Replacements in a minibinder against an SprT-like domain-containing protein

The target was an SprT-like domain-containing protein from a Gemmatimonadota bacterium.

Target sequence: MGEAGGLTMPRDGAPPSAAASVSLLEQLRALGLRWVEELRLTRNRRTMVSIRGRTLRLHHAYVQAPLVVHRAVVAFVMARGSARHAARRDIVEWVAQILPDDRPLRSERTHPDDLSLSEHFALCHSRLNAIQFGGSLGPVVVRVSRRMKTRLGHFSPRRGEVKPEIAISARHVRHHGMADAELTLLHEMVHQWQHQSGLPLGHGPAFRDKAREVGIPPRATRKVD

Starting binder sequence: MAEAVVDEEALAEALEEAAEEAAEADGDYVEILVAFYVEDEDGNPRPSFLFIRRFSSSSRRRR

Predicted complex (target, then binder):
Amino acid sequence: MGEAGGLTMPRDGAPPSAAASVSLLEQLRALGLRWVEELRLTRNRRTMVSIRGRTLRLHHAYVQAPLVVHRAVVAFVMARGSARHAARRDIVEWVAQILPDDRPLRSERTHPDDLSLSEHFALCHSRLNAIQFGGSLGPVVVRVSRRMKTRLGHFSPRRGEVKPEIAISARHVRHHGMADAELTLLHEMVHQWQHQSGLPLGHGPAFRDKAREVGIPPRATRKVD
Amino acid sequence: MAEAVVDEEALAEALEEAAEEAAEADGDYVEILVAFYVEDEDGNPRPSFLFIRRFSSSSRRRR
């Protein structure tokens, strides 16, 4: 059984401490945070960041967030315009590591006529995991979607009792062929790797570096409009 | 264009929590970033956020 990276360490079990608050505030000040006099860590379910007066309130899990997210917290407080918008996205995109997934279980299931294709992708996942990730990726459901029309593939983290999954567009397979669909699967496996490693799930530097390592384009999956 | 579907119960919980964060804001500046999942047009979960701003002194009828 492989071990996940340090960013997947405790989410709910470690209480916030005064020392952690002071240490994080010093770290944020080193990254450019100014005028904030106090940092408080919270156990909110959904409120990630709030600013009240000169107090920054931050969900306690962000203590263990990577540097890119700490920079985003500073930018959220200090920046304006597009830099602030980007900061909000980075803060929220990391939240998949900590936010409960309350979405109703109404997801599309693989059409019965596509089950053999879904099984083929599951075998591809096992092979690619061994070859490109050293077998380090955990189990994931691979399904084929007839309803996807804007994306070619998608990785969904664990949702309560629902296991993590990768969805591949049936239209993508039909129109672009199996070889391209397997590249799409590999793209989503990099997102699986990001999640298991406690990294943001976007297409930033972590994605790009890993994509280059496994031999796929270091950019977002092709999108059809 | 693309539409997102929001879980009404999760949204209500998020708004109640945000209201609690803002409850002591009468006369205080407050900015709150709230995160939740939405469902995109293809039915896939996607993180989204609500940003709430409230300025001091404007919460009461002035003048």
């Amino acid at each position: 059984m492989g071990e996940a990276g340090g960013l997947t360490m405790p989410r709910d079990g470690a209480p916030p401490s005064a020392a952690a608050s002071v240490s994080l505030l010093e770290q944020l000040r080193a990254l450019g945070l100014r005028w904030v006099e106090e940092l408080r860590l919270t156990r909110n379910r959904r409120t990630m960041v709030s600013i009240r007066g000169r107090t920054l309130r931050l969900h306690h899990a962000y203590v263990q967030a990577p540097l890119v997210v700490h920079r985003a917290v500073v930018a959220f407080v200090m920046a304006r315009g597009s830099a602030r918008h980007a900061a909000r996205r980075d803060i929220v995109e990391w939240v998949a590591q900590i936010l409960p997934d309350d979405r109703p279980l109404r997801s599309e299931r693989t059409h019965p006529d596509d089950l053999s294709l879904s099984e083929h992708f599951a075998l591809c996942h096992s092979r690619l995991n061994a070859i490109q990730f050293g077998g380090s990726l955990g189990p994931v459901v691979v399904r084929v979607s007839r309803r996807m029309k804007t994306r070619l593939g998608h990785f969904s983290p664990r949702r309560g009792e629902v296991k993590p999954e990768i969805a591949i567009s049936a239209r993508h397979v039909r129109h672009h062929g199996m070889a391209d669909a397997e590249l799409t699967l590999l793209h989503e496996m990099v997102h699986q790797w990001q999640h298991q490693s406690g990294l943001p799930l976007g297409h930033g530097p972590a994605f790009r570096d890993k994509a280059r390592e496994v031999g796929i384009p270091p950019r977002a999956t092709r999108k059809v409009d | 264009m693309a539409e997102a579907v929001v879980d009404e119960e999760a949204l209500a919980e998020a708004l109640e929590e945000a209201a609690e964060e803002a409850a002591e804001a009468d006369g205080d500046y407050v900015e709150i970033l709230v995160a939740f999942y939405v469902e995109d047009e293809d039915g896939n979960p996607r993180p989204s956020f609500l940003f709430i701003r409230r300025f001091s002194s404007s919460s009461r009828r002035r003048r």

All structures and effects on binding were computed by a structure prediction model, and none was measured.

1. The mutant carrying I32V, F36E, P45T and F49Q ranked far worse than the starting design and could not be placed reliably. In the starting binder, first-strand Ile32 lay against target Ser50, while Phe36 grazed Leu99. On the second strand, Pro45 met target Arg103 and Arg159, and Phe49 covered Arg88 and Val92. Lost nonpolar surface is a plausible cause, though no replacement was isolated.

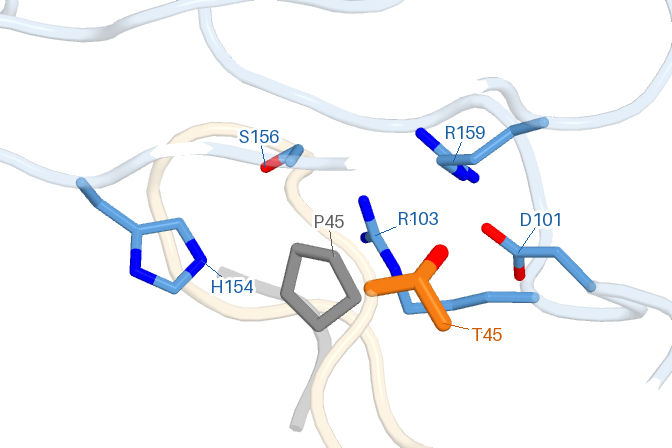
P45T laid onto the earlier pose near target Arg103, His154 and Arg159, with the old side chain gray, the new one orange and target residues blue. Throughout, dashed lines are the polar contacts of just the one model drawn; only those that persist from model to model count as bonds in the text.

2. E21R was predicted to diminish binding, and its pose was uncertain. Glu21, on the binder's helix, had hydrogen-bonded to target Asn44 and Ser50 and formed a salt bridge with Arg57. Reversing the charge probably turned that attraction into repulsion.

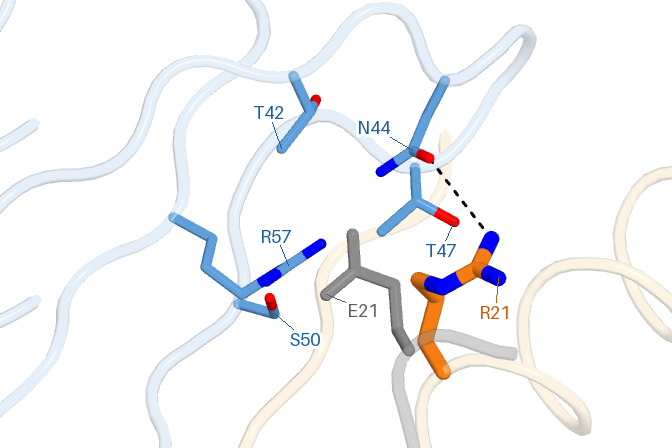
E21R with target Asn44, Ser50 and Arg57.

3. With R46Q, predicted affinity was essentially unchanged. The binder's second-strand Arg46 had sat near the like charge of target Arg151, whereas glutamine hydrogen-bonded to target His154. This apparently favorable exchange brought no advantage, so the starting design remained the running best.

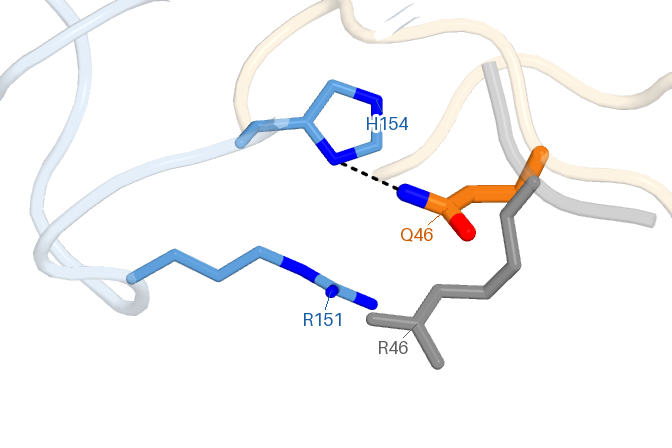
R46Q with target Arg151 and His154.

4. Together, D28E, F36D, F49Q and F51N were expected to reduce affinity greatly, and no dependable pose emerged. The binder's loop residue Asp28 had lacked stable contacts, and Phe36 had been peripheral. Its Phe49 and Phe51, however, had covered target Phe76, Arg88 and Val92. Polar amides would probably suit this largely greasy surface poorly, although the other replacements may have contributed.

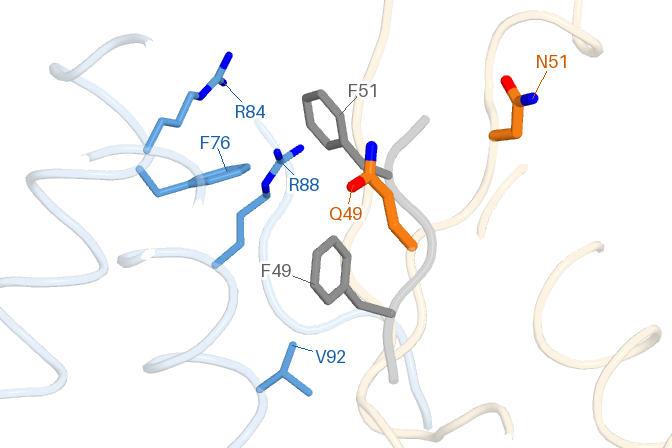
F49Q and F51N laid onto the earlier pose near target Phe76, Arg88 and Val92.

5. L33A made the binder less likely to bind, by the model, and left its placement unresolved. Leu33, on the first strand, had made backbone hydrogen bonds with target Met48 and Val49 while its side chain nestled among Val49, Arg88, Ile91 and Val92. Alanine can make the same backbone bonds, so the loss probably came from leaving this pocket underfilled.

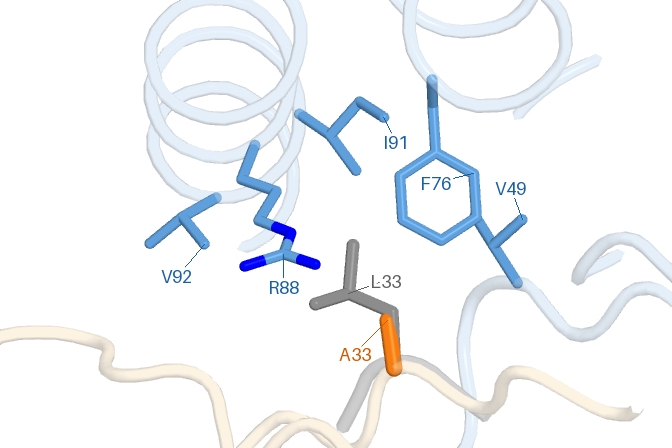
L33A with target Val49, Arg88, Ile91 and Val92.

6. The combination of A10F, E13N, A18K and P45T ranked much worse, without a trustworthy pose. On the binder's helix, Ala10 and Ala18 had brushed target Arg46 and Thr47, respectively, and Glu13 had formed a salt bridge with that arginine. Crowding, the lost acid or the removal of binder Pro45 from beside target Arg103 could each have been responsible.

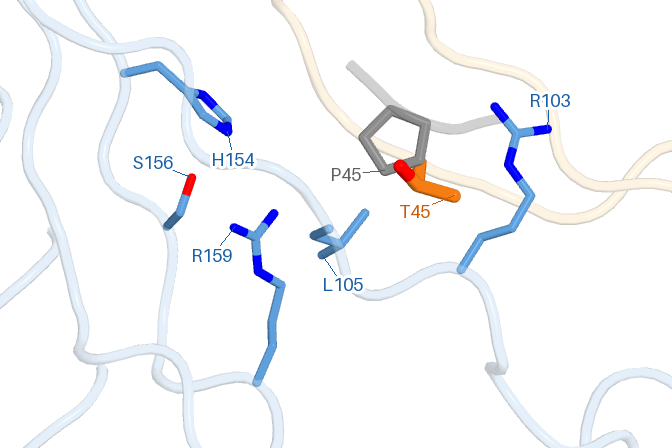
P45T with target Arg103, His154 and Arg159.

7. Predicted affinity decreased sharply with L33K, and the model found no convincing arrangement. Lysine would bring a positive charge into the leucine's hydrophobic pocket, beside target Arg88. Taken with L33A, this suggested that the position needed both bulk and nonpolar character.

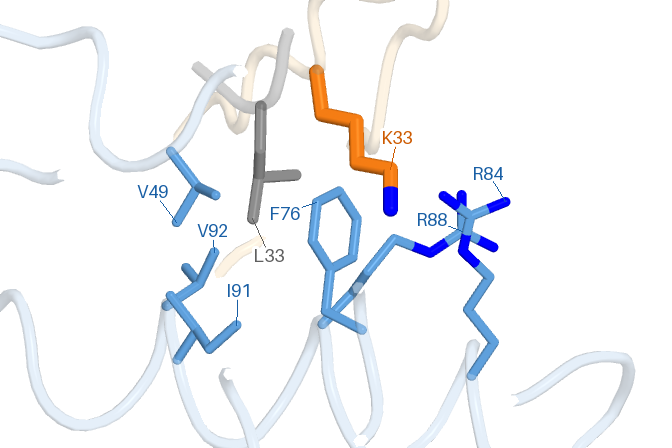
L33K laid onto the earlier pose near target Val49, Arg88, Ile91 and Val92.

8. F49M was predicted to boost binding and became the running best. Methionine kept the phenylalanine's contacts with target Arg88 and Val92 and also reached Arg89, perhaps because its flexible chain fitted along the target helix. Elsewhere, binder Pro47 gained contact with target Ala96, and binder Glu13 no longer lay near the like charge of target Asp102.

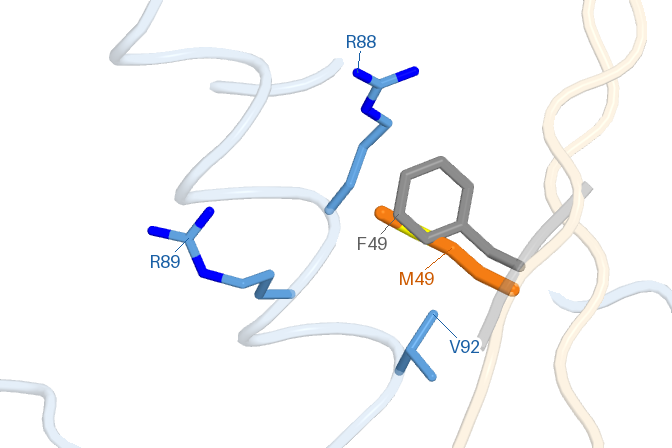
F49M with target Arg88, Arg89 and Val92.

9. The mutant with V34S, Y37R, S48A and M49Y ranked better than the running best and took its place, in a shifted pose. First-strand Tyr37 had rested against target Ala96 and Arg159. Arginine instead lay along Asp101 and Leu105 and hydrogen-bonded to the backbone of Asp101 and Arg103, as suits a long hydrogen-bond donor. Binder Tyr49 retained target Arg88 and Val92 but not Arg89, while the contacts at binder positions 34 and 48 changed little. The new bonds may have helped, but the credit could not be divided.

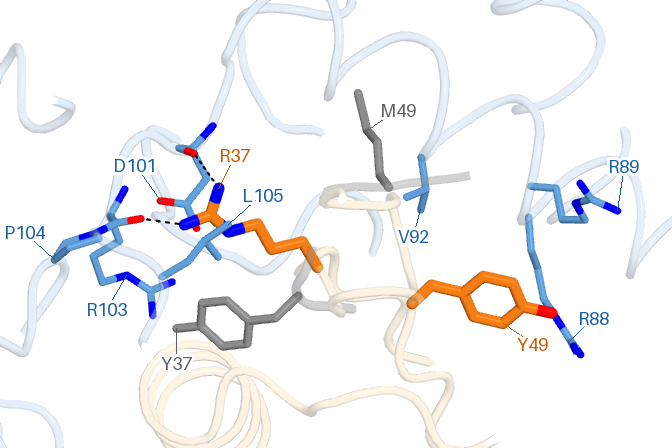
Y37R and M49Y with target Arg88, Val92, Asp101, Arg103 and Leu105.

10. Y49F was expected to reduce affinity severely, and the pose became unreliable. Only a hydroxyl group was removed from the binder ring that had covered target Arg88 and Val92. No hydrogen bond had been seen for that group, and phenylalanine had occupied this position in the starting design, so the contacts did not explain the result.

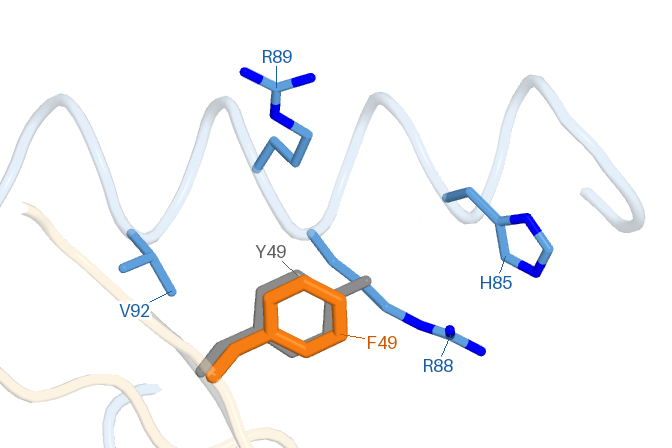
Y49F laid onto the earlier pose near target Arg88, Arg89 and Val92.

11. V6A, E8K, E16Y and Y49M together ranked about level with the running best and were not retained. In a shifted pose, binder Met49 again touched target Arg88, Arg89 and Val92, and loop residue Ala6 met target Arg103. On the binder's helix, position 8 lost contact with target Arg159, and position 16 remained unengaged. Methionine thus seemed acceptable at 49, at least in this company.

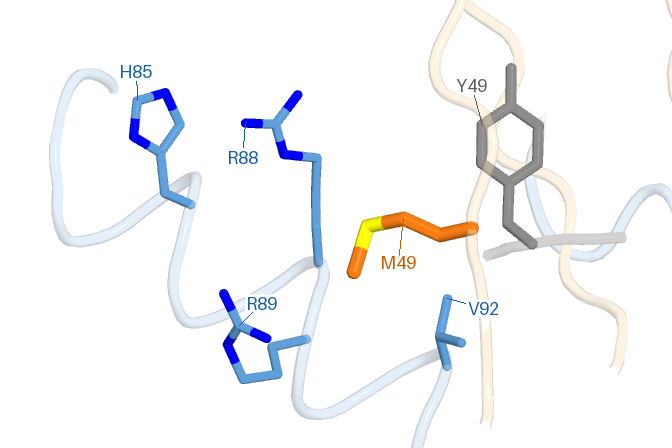
Y49M with target Arg88, Arg89 and Val92.

12. Predicted affinity increased greatly with A22L, A23E and F55P, giving a new running best. None of these binder positions, 22 and 23 in the helix and 55 in a loop, contacted the target consistently before or after. However, binder Tyr29 gained a backbone hydrogen bond with target Gly53, while binder Glu31 and Tyr49 gained side-chain contacts with target Ile51 and Arg89, respectively. An indirect effect on the binder's fold is possible, but its source was not isolated.

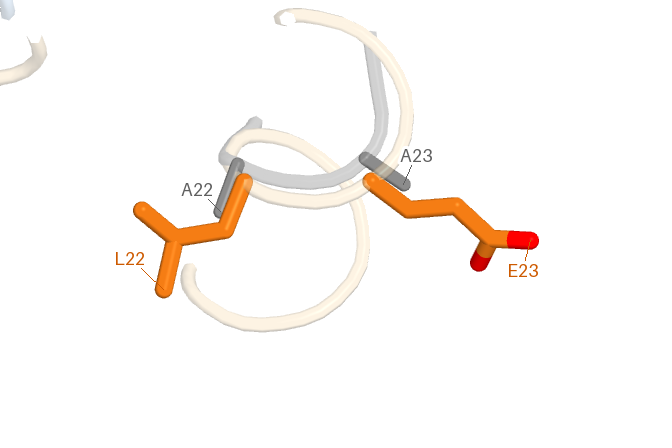
A22L and A23E, with the old binder laid onto the new pose and no target residue close enough to be drawn.

13. A4E, E31I and V38T made the binder far less likely to bind, by the model. First-strand Ile31 kept the backbone bond to target Ile51 and reached Phe76, but could not reproduce the glutamate's salt bridge with Arg84. Binder positions 4 and 38 made little or no contact. The pose shifted, and binder Glu9 lost its salt bridge with target Arg103. These lost charge pairs may explain the decline, which could not be assigned to E31I alone.

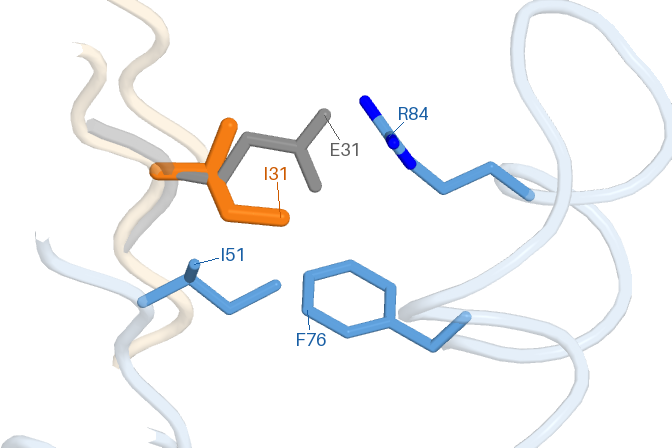
E31I near target Ile51, Phe76 and Arg84, with the old binder laid onto the new pose.

14. E13D left predicted binding much as it was and was not carried forward. The helix glutamate had formed salt bridges with target Arg45 and Arg46, whereas the shorter aspartate paired only with Arg45. Either acid appeared adequate here.

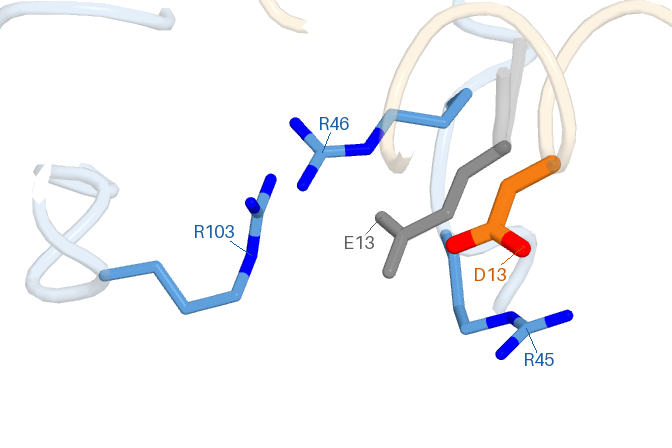
E13D with target Arg45 and Arg46.

15. The mutant bearing E3S, A25G and P45V ranked similarly to the running best, which was kept. Near the binder's N-terminus, position 3 exchanged a glancing contact with target Arg147 for a backbone hydrogen bond to Arg106. Helix residue Gly25 largely lost the alanine's contact with target Arg52, and Val45 lost the proline's contact with target Leu105. Binder Pro45 therefore seemed dispensable in this setting.

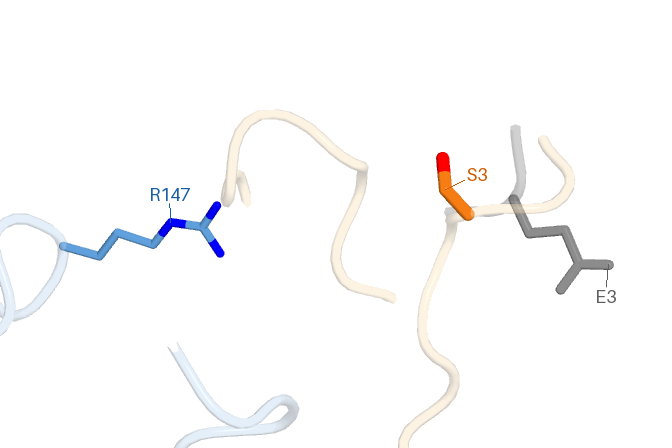
E3S with target Arg147.

16. D7G, E24D, L33A and V38L were jointly predicted to diminish binding greatly, leaving no credible pose. The binder's loop residue Asp7 and helix residue Glu24 had formed salt bridges with target Arg103 and Arg52, respectively, while Val38 had only skimmed Leu105. L33A had already ranked worse alone and probably contributed again, perhaps compounded by removing one acid and shortening another.

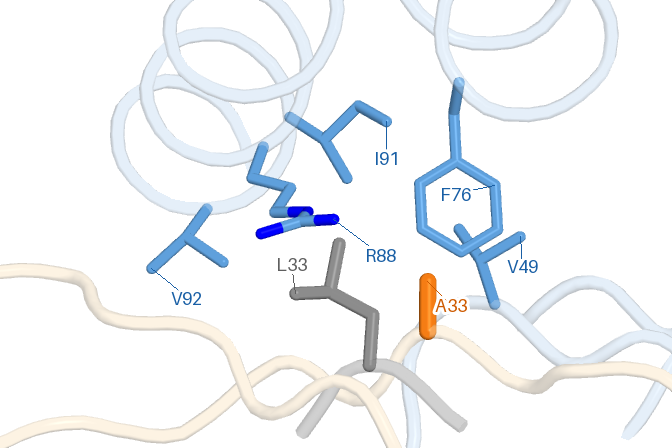
L33A laid onto the earlier pose near target Val49, Phe76, Ile91 and Val92.

The best design overall was mutant 12, which ranked far better than the start and had a confidently predicted interface. It carried A22L, A23E, V34S, Y37R, S48A, F49Y and F55P.

Final binder sequence: MAEAVVDEEALAEALEEAAEELEEADGDYVEILSAFRVEDEDGNPRPAYLFIRRPSSSSRRRR

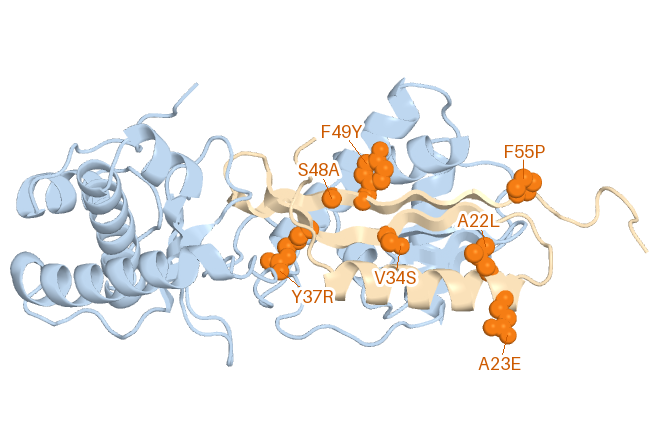
The final complex, with the target pale blue, the binder pale orange and side chains that differ from the start as orange spheres.

The predictions favored a binder that paired its backbone, through positions 29, 31, 33 and 35, with the target segment from Arg46 to Gly53. Binder position 33 called for a bulky hydrophobic side chain such as leucine, filling the pocket at target Val49, Ile91 and Val92. Beside it, tyrosine or methionine suited binder position 49, over target Arg88 and Val92, while binder Phe51 covered target Phe76.

Around this core, the arginine-rich target favored acids. The evidence was clearest for binder Glu21, facing target Arg57, and less direct for Glu31, Glu24 and an acid at 13. Binder Arg37 complemented target Asp101, although its benefit was never isolated. The predictions argued against alanine or lysine at binder position 33, arginine at 21, phenylalanine at 49 in the later design and, more tentatively, polar amides at 49 and 51.